Our target is a dinitrogenase iron-molybdenum cofactor biosynthesis protein from Desulfurobacteriaceae, or possibly one domain of it. The site we care about is made of two helical stretches and a loop, with hydrophobic side chains bordered by charged ones.

Here is the target's sequence: MKVAVPILDTEVQGKKLVNAHFGKSNYFAIVDIATEKLEVVKNPGLHLERGRGMLIADMFSEKNVKAVLVKEMGPGSFDKIRNILGIKVYLIPPQVKFLDDAIKKFKKGELEELLEPNEDRH

And here is our starting design, a minibinder of 66 residues: MTLIEQIRLLEALIKKYGAKKENPKLRAYLYVKKRARTKKEKALVARAKEVFIEVLQEYDEREKAQ

Predicted starting complex, target first:
Amino acid sequence: MKVAVPILDTEVQGKKLVNAHFGKSNYFAIVDIATEKLEVVKNPGLHLERGRGMLIADMFSEKNVKAVLVKEMGPGSFDKIRNILGIKVYLIPPQVKFLDDAIKKFKKGELEELLEPNEDRH
Amino acid sequence: MTLIEQIRLLEALIKKYGAKKENPKLRAYLYVKKRARTKKEKALVARAKEVFIEVLQEYDEREKAQ
């Protein structure tokens, strides 16, 4: 099972950080939960104002992503990710900053599923 | 309707609606992408994606000019 998380360009103490922004994130971490292998993917839609969500959705489909962990997601992205692709979206609590901690909480079933967008258009 | 005919219809609909009906077009695109097996089918799917991006870029350019 593969999980996608928007990540920042920078690290703290060699650890990857969750990006609070989804659609404009420069990178996504694609984590295989079974093998724990990490792939860092450049956001394919950064050059677009409209259609960014389409390119991200196409990439998630290509990579077989089944869940996305976010601090926020706008309605356009949510429609494509959750409603079109059937990829479940989970909410990362504000105090969780590190990718590894977000993944641990996901594996323990501690993240709440986001059932509607929680950010205006991005 | 054959898969090739479906992909060609998808491209025509993408052009017809421009930036409109983005989500129905994405649904149809993902449907045919998952089913494409032959080299011709995959090439037509790739062309449909390029057209999809092009119509969205044209919309973005008009919005920036305003």
């Amino acid at each position: 099972m593969k999980v996608a998380v928007p990540i920042l360009d920078t690290e703290v103490q060699g650890k990857k950080l969750v990006n609070a922004h989804f659609g404009k994130s420069n990178y996504f971490a694609i984590v295989d939960i079974a093998t724990e292998k990490l792939e860092v993917v450049k956001n394919p839609g950064l050059h677009l104002e409209r259609g960014r969500g389409m390119l991200i959705a196409d990439m998630f489909s290509e990579k077989n992503v089944k869940a996305v962990l976010v601090k926020e997601m706008g309605p356009g992205s949510f429609d494509k990710i959750r409603n079109i692709l059937g990829i479940k979206v989970y909410l990362i609590p504000p105090q969780v900053k590190f990718l590894d901690d977000a993944i641990k909480k996901f594996k323990k079933g501690e993240l709440e599923e986001l059932l509607e967008p929680n950010e205006d258009r991005h | 309707m054959t898969l090739i005919e479906q992909i060609r219809l998808l491209e025509a609909l993408i052009k017809k609606y421009g930036a409109k009906k983005e989500n129905p077009k994405l649904r149809a695109y993902l449907y045919v992408k998952k089913r494409a097996r032959t080299k011709k089918e995959k090439a037509l799917v790739a062309r449909a994606k390029e057209v999809f991006i092009e119509v969205l870029q044209e919309y973005d350019e008009r919005e920036k000019a305003q």

Every structure and outcome I describe is a computed prediction, and none has been checked by experiment.

On the target, one helical stretch carries M54, L55, D58 and E62, the other carries D79, K80, N83, I84 and L85, and the loop runs from L48 to G51. The binder meets them mainly with its second and third helices. In each round we mutate the best design so far, which I call the parent, and compare the variant with it.

Round one changes A to E at position 19, in the binder's first helix. This variant is predicted to match the parent in binding the target. The alanine rests against the target's R50, and so does the glutamate. You might expect an acid beside an arginine to form a salt bridge, but none appears, and we keep the alanine.

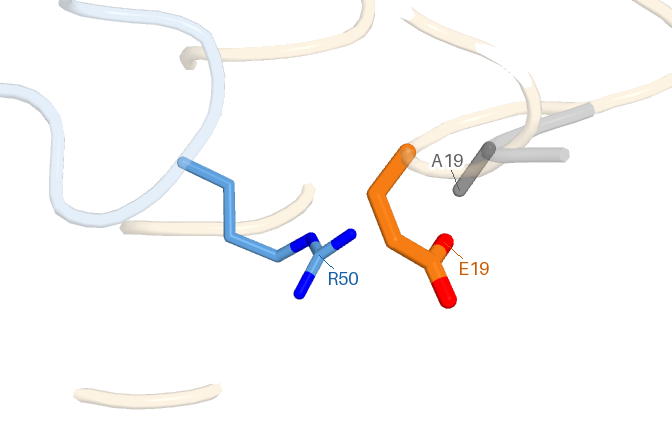
A to E at position 19 beside the target's R50, with the old side chain in gray, the new one in orange and the target in blue. These views use one predicted model apiece and draw its polar contacts as dashes; the description keeps to bonds found in a majority of the models.

Round two is K to L at position 25, in the second helix, and it is likely an improvement. Neither side chain has a steady contact with the target, so the effect seems indirect. Elsewhere, the binder's I53 gains contact with the target's L48 and M54, and its K33 adds a hydrogen bond to the backbone of D58, while its E22 and D60 give up some contacts. Leucine favors helices and may steady this one. The L25 variant becomes the parent.

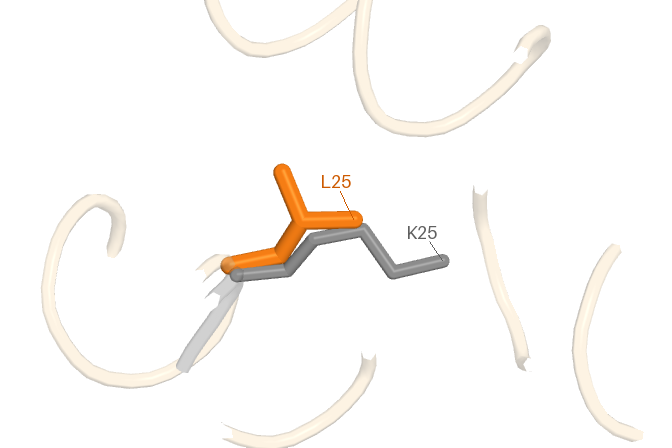
K to L at position 25, with no target residue near enough to be drawn.

In round three we pair L to E at position 26 with F to N at position 52. With these in place, the binder is expected to bind far worse. Both original side chains lie against the target's M54. The glutamate still reaches it, and even forms a salt bridge with the target's K80, but the asparagine hardly meets it. Surrounding a methionine with polar groups probably costs more than the salt bridge returns, though I cannot divide the blame. We keep neither.

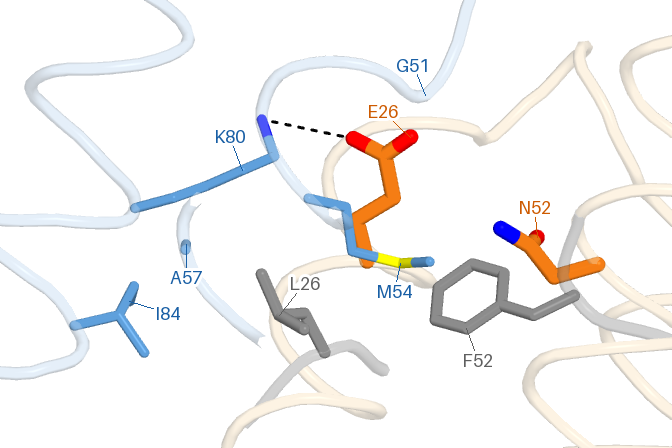
L to E at position 26 and F to N at position 52, among the target's G51, M54, A57, K80 and I84.

Round four combines L to Y at position 30 with I to F at position 53. The variant's affinity is estimated to be far lower than the parent's. In the parent, L30 touches the target's L85, and I53 fits against its L48, M54 and L55. The variant cannot be placed reliably on the target, so we have no new contacts to read. Perhaps aromatic rings are too bulky for one or both spots. The parent stays.

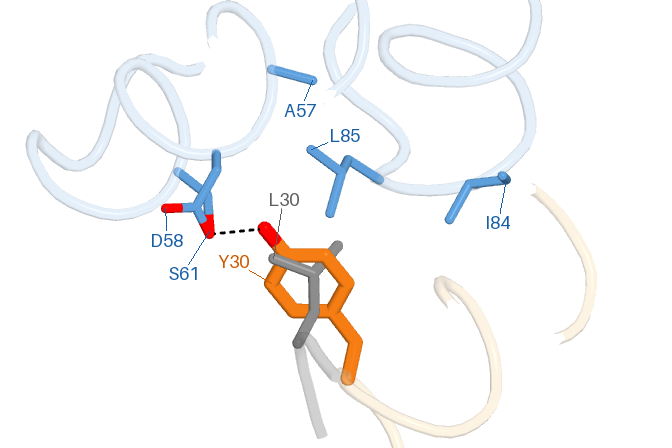
L to Y at position 30, with the target's A57, D58, S61, I84 and L85.

Round five brings R to F at position 27 and L to Y at position 56. The binder carrying them is predicted to underperform the parent. Position 27 still touches the target's I84, and the tyrosine spreads from the target's R50 onto L48 and G51. Meanwhile, the binder's E22 loses a salt bridge to R50, and its I53 loses L48. The larger ring may be gaining contacts at its neighbors' expense. We drop both mutations.

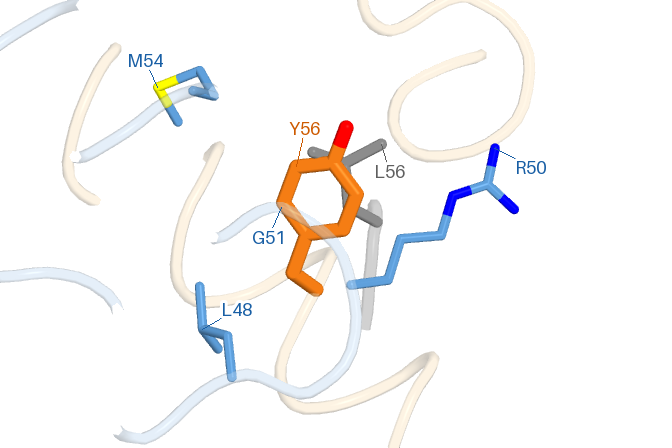
L to Y at position 56, with the target's L48, R50, G51 and M54.

Round six, L to M at position 26 with K to R at position 64, is likely a setback. Methionine keeps the leucine's contacts with the target's M54 and K80 and adds I84, but the binder's I53 comes off M54. The arginine loses the salt bridge that lysine makes with the target's E49. Either loss could matter, however conservative the mutations look, and the parent stands.

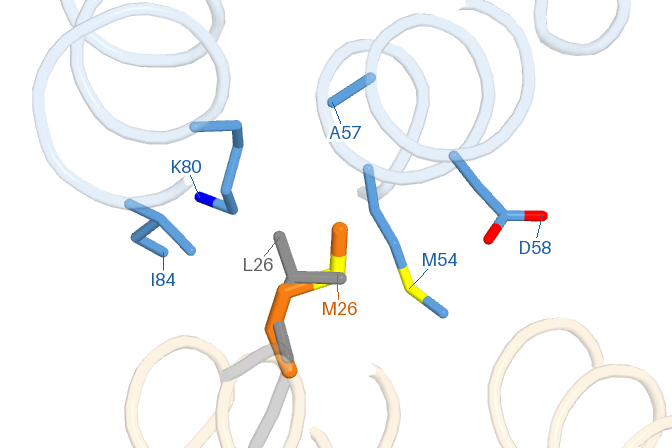
L to M at position 26, with the target's M54, A57, D58, K80 and I84.

For round seven, take R to K at position 27. With lysine there, the modelled binder plausibly binds about as well as the parent. Both side chains lean on the target's I84, which suggests that either long, basic residue can supply this contact. We stay with arginine.

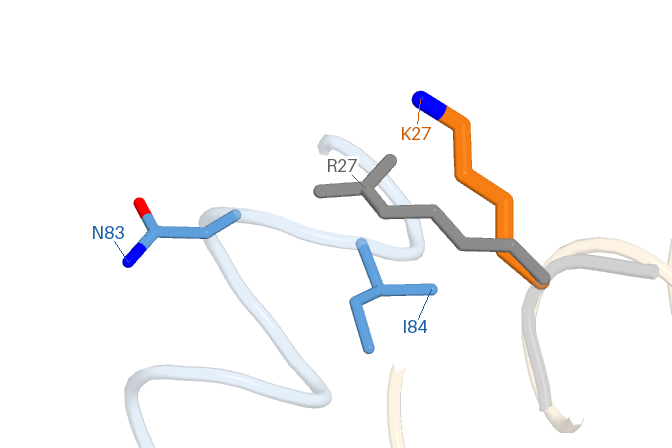
R to K at position 27, next to the target's N83 and I84.

Round eight is A to W at position 19. We get an estimated affinity below the parent's. In this parent, A19 makes a backbone hydrogen bond to the target's R50. Tryptophan only grazes that arginine, the binder's E22 loses its salt bridge to it, and I53 loses the target's L48 and M54. The big ring seems to disturb the fit around the loop, so alanine remains.

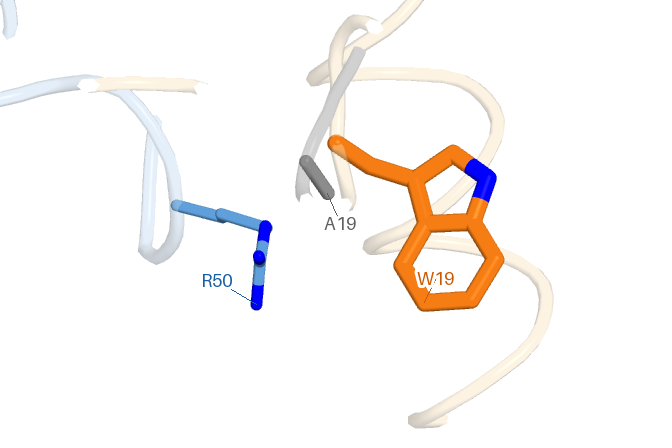
A to W at position 19, beside the target's R50.

Round nine reverses a charge in the third helix, K to E at position 49. This binder is predicted to fall far short of the parent. The lysine forms a salt bridge with the target's D58, and with glutamate no dependable arrangement of the complex emerges. The natural inference is that we have turned an attraction into a repulsion. We keep K49.

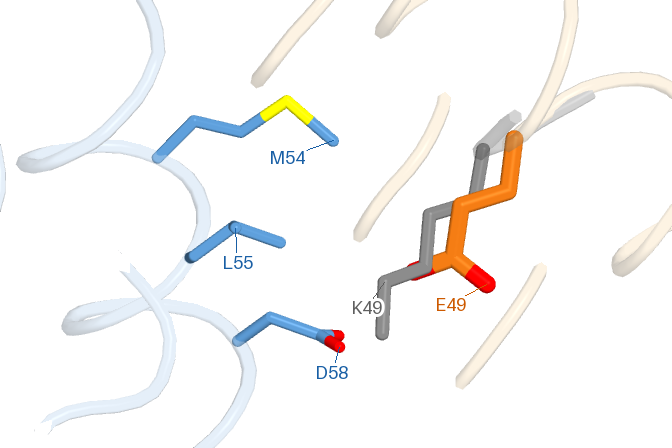
K to E at position 49, laid onto the parent's pose, with the target's M54, L55 and D58.

Round ten, D to E at position 60, is likely a gain in predicted binding. The aspartate lies against the target's R50, but also near the like charge of its E49. Glutamate keeps the R50 contact, and in this model the close approach to E49 is gone. The extra methylene may give the acid more freedom to place its charge. We carry E60 forward.

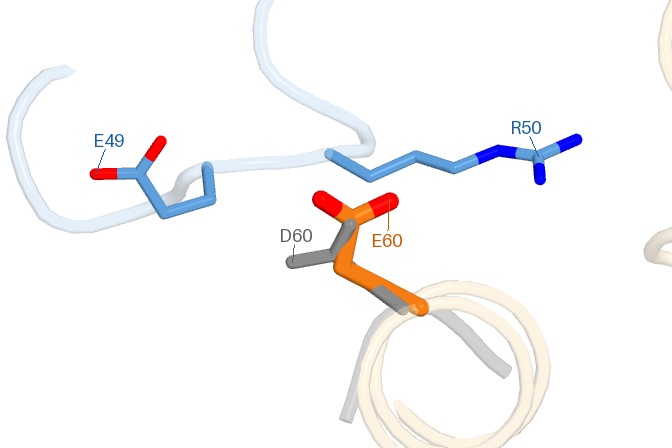
D to E at position 60, with the target's E49 and R50.

In round eleven we have N to W at position 23 and Q to R at position 57. With both in place, expected binding is far worse. The parent's N23 hydrogen bonds to the target's D79 and K80 and touches I84, while Q57 meets the target's L48 and the backbone of R50. The variant has no trustworthy docked structure. Tryptophan probably cannot reproduce the small amide's bonds, and arginine would bring positive charge near R50. Neither is kept.

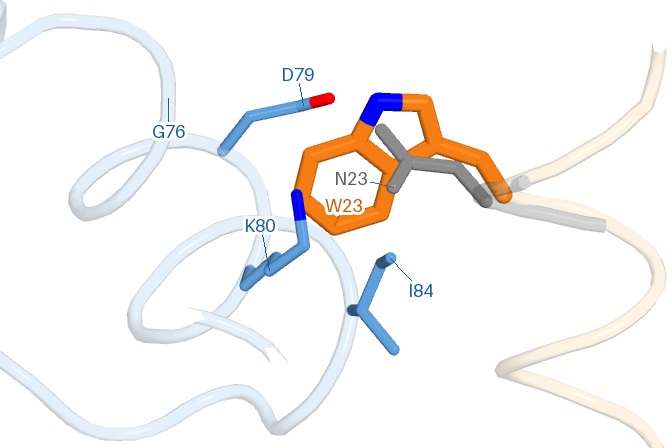
N to W at position 23, laid onto the parent's pose, with the target's G76, D79, K80 and I84.

Round twelve joins N to F at position 23 with F to M at position 52. Estimated affinity comes out far below the parent's, and again the binder's placement is uncertain. Phenylalanine's side chain cannot hydrogen bond to the target's D79 or K80, and methionine replaces the flat ring against the target's M54 with a flexible chain. Either could be responsible, and the parent is unchanged.

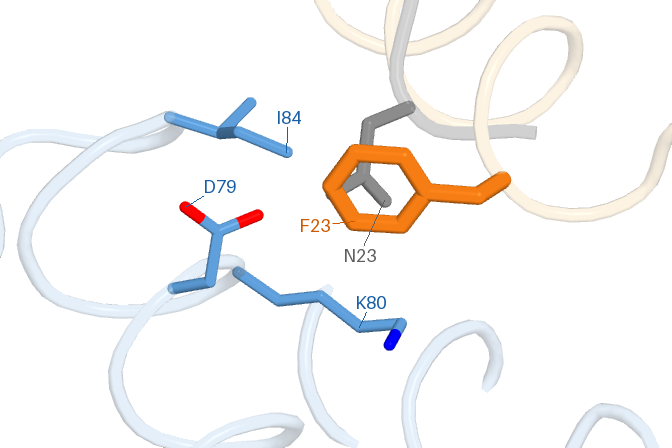
N to F at position 23, with the target's D79, K80 and I84.

Round thirteen puts R to K at position 27 together with L to E at position 56. This binder underperforms the parent in predicted binding. The lysine keeps the target's I84 but lacks the hydrogen bond that arginine now makes to the backbone of N83. Position 56 leaves the target's R50 for M54 and a salt bridge with K80. The whole binder shifts, and its A19 and E22 lose their bonds to R50. Since lysine alone makes little difference in an earlier parent, I suspect the glutamate. We take neither.

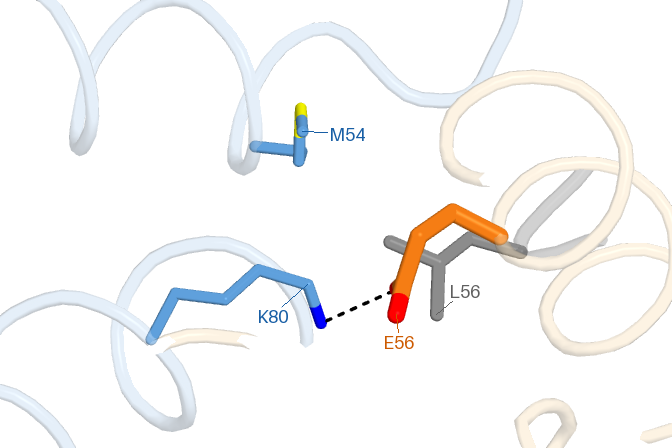
L to E at position 56, with the parent laid onto the new pose, near the target's M54 and K80.

Round fourteen, K to G at position 33 with F to Y at position 52, is likely a large setback. The parent's K33 forms salt bridges with the target's D58 and E62. Glycine removes that side chain and tends to loosen a helix, while tyrosine would add a hydroxyl near the target's M54. Without a reliable model of the complex these remain guesses, and we stay with the parent.

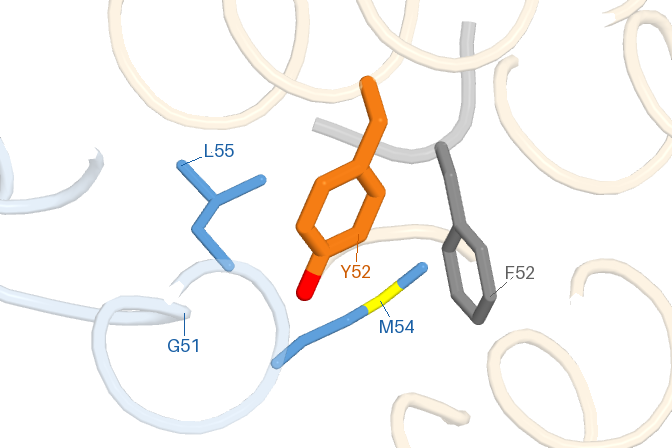
F to Y at position 52, with the target's G51, M54 and L55.

Round fifteen is A to K at position 12 and Y to A at position 59. With this pair, the modelled binder plausibly binds better. Position 12 has no steady target contact before or after, and position 59 only brushes the target's R50 in either form. The contacts do not explain the gain, and we cannot assign it to one mutation. Both go into the new parent.

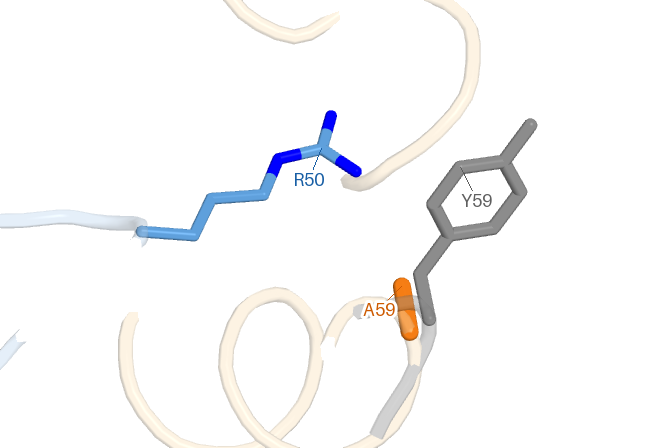
Y to A at position 59, beside the target's R50.

Round sixteen pairs N to H at position 23 with L to T at position 56. The variant's affinity is estimated to be far lower, and it finds no convincing position on the target. Histidine is polar, but may lack the geometry for asparagine's bonds to the target's D79 and K80. Threonine offers less surface to the target's R50 and suits a helix less well than leucine. We set both aside.

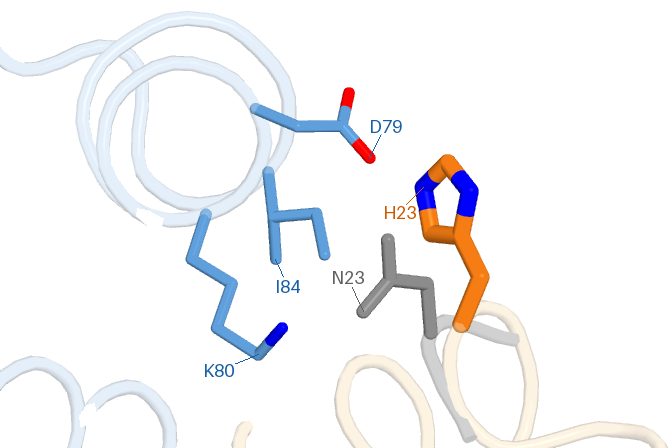
N to H at position 23, laid onto the parent's pose, with the target's D79, K80 and I84.

Round seventeen changes A to L at position 19. This binder is predicted to trail the parent by a wide margin. Leucine touches the target's R50, but the backbone hydrogen bond is gone. So are the binder's salt bridges from E22 to R50 and from K64 to E49, and its I53 contact with M54, although its E60 gains contacts with E49. As with tryptophan, a larger hydrophobic group seems to unsettle the fit at the loop. Size alone is not the explanation, since the starting design tolerates glutamate. Alanine stays.

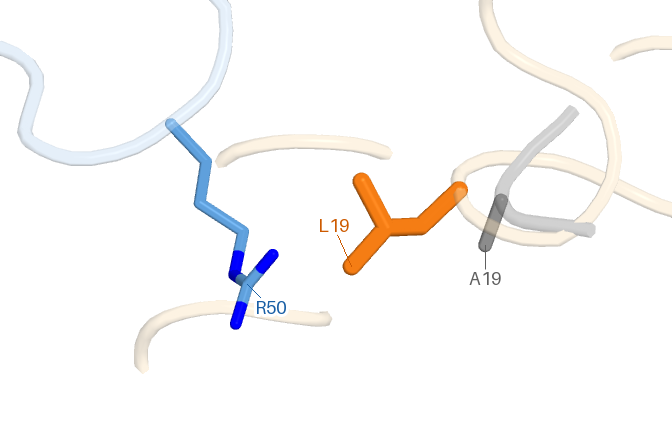
A to L at position 19, beside the target's R50.

So the best design is the one from round fifteen. It carries K to L at position 25, D to E at position 60, A to K at position 12 and Y to A at position 59. Its predicted binding ranks far above the start's, and its interface is modelled with confidence.

Here is its sequence: MTLIEQIRLLEKLIKKYGAKKENPLLRAYLYVKKRARTKKEKALVARAKEVFIEVLQEAEEREKAQ

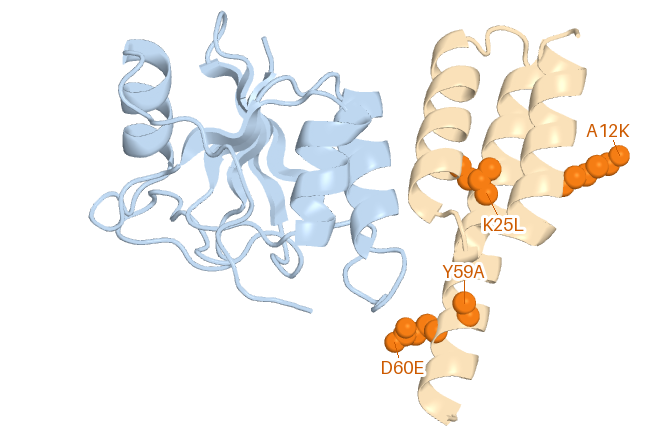
The whole final complex, with the target in pale blue, the binder in pale orange and the side chains that differ from the start as orange spheres.

What does this target want from a binder? The predictions favor a hydrophobic center, with the binder's L26, F52 and I53 around the target's M54, L30 against L85, and L56 along R50. Around that, they favor lysines at 33 and 49 facing the target's acidic patch at D58 and E62, a small amide at 23 for D79 and K80, and an acid at 22 between R50 and K80. Lysine at 64 pairs with the target's E49, and position 27 appears to accept arginine or lysine. Much of this rests on contacts and paired mutations, though K49 is tested alone.

The gains come from outside that center: leucine at 25, lysine at 12 together with alanine at 59, and glutamate at 60. That glutamate is near the target's E49 again in the final model, so relief of repulsion is an uncertain explanation for it. As for what to avoid, the predictions disfavor an acid at 49 and large hydrophobic residues at 19, and, more tentatively, rings at 23 and polar or bulkier replacements in the hydrophobic center.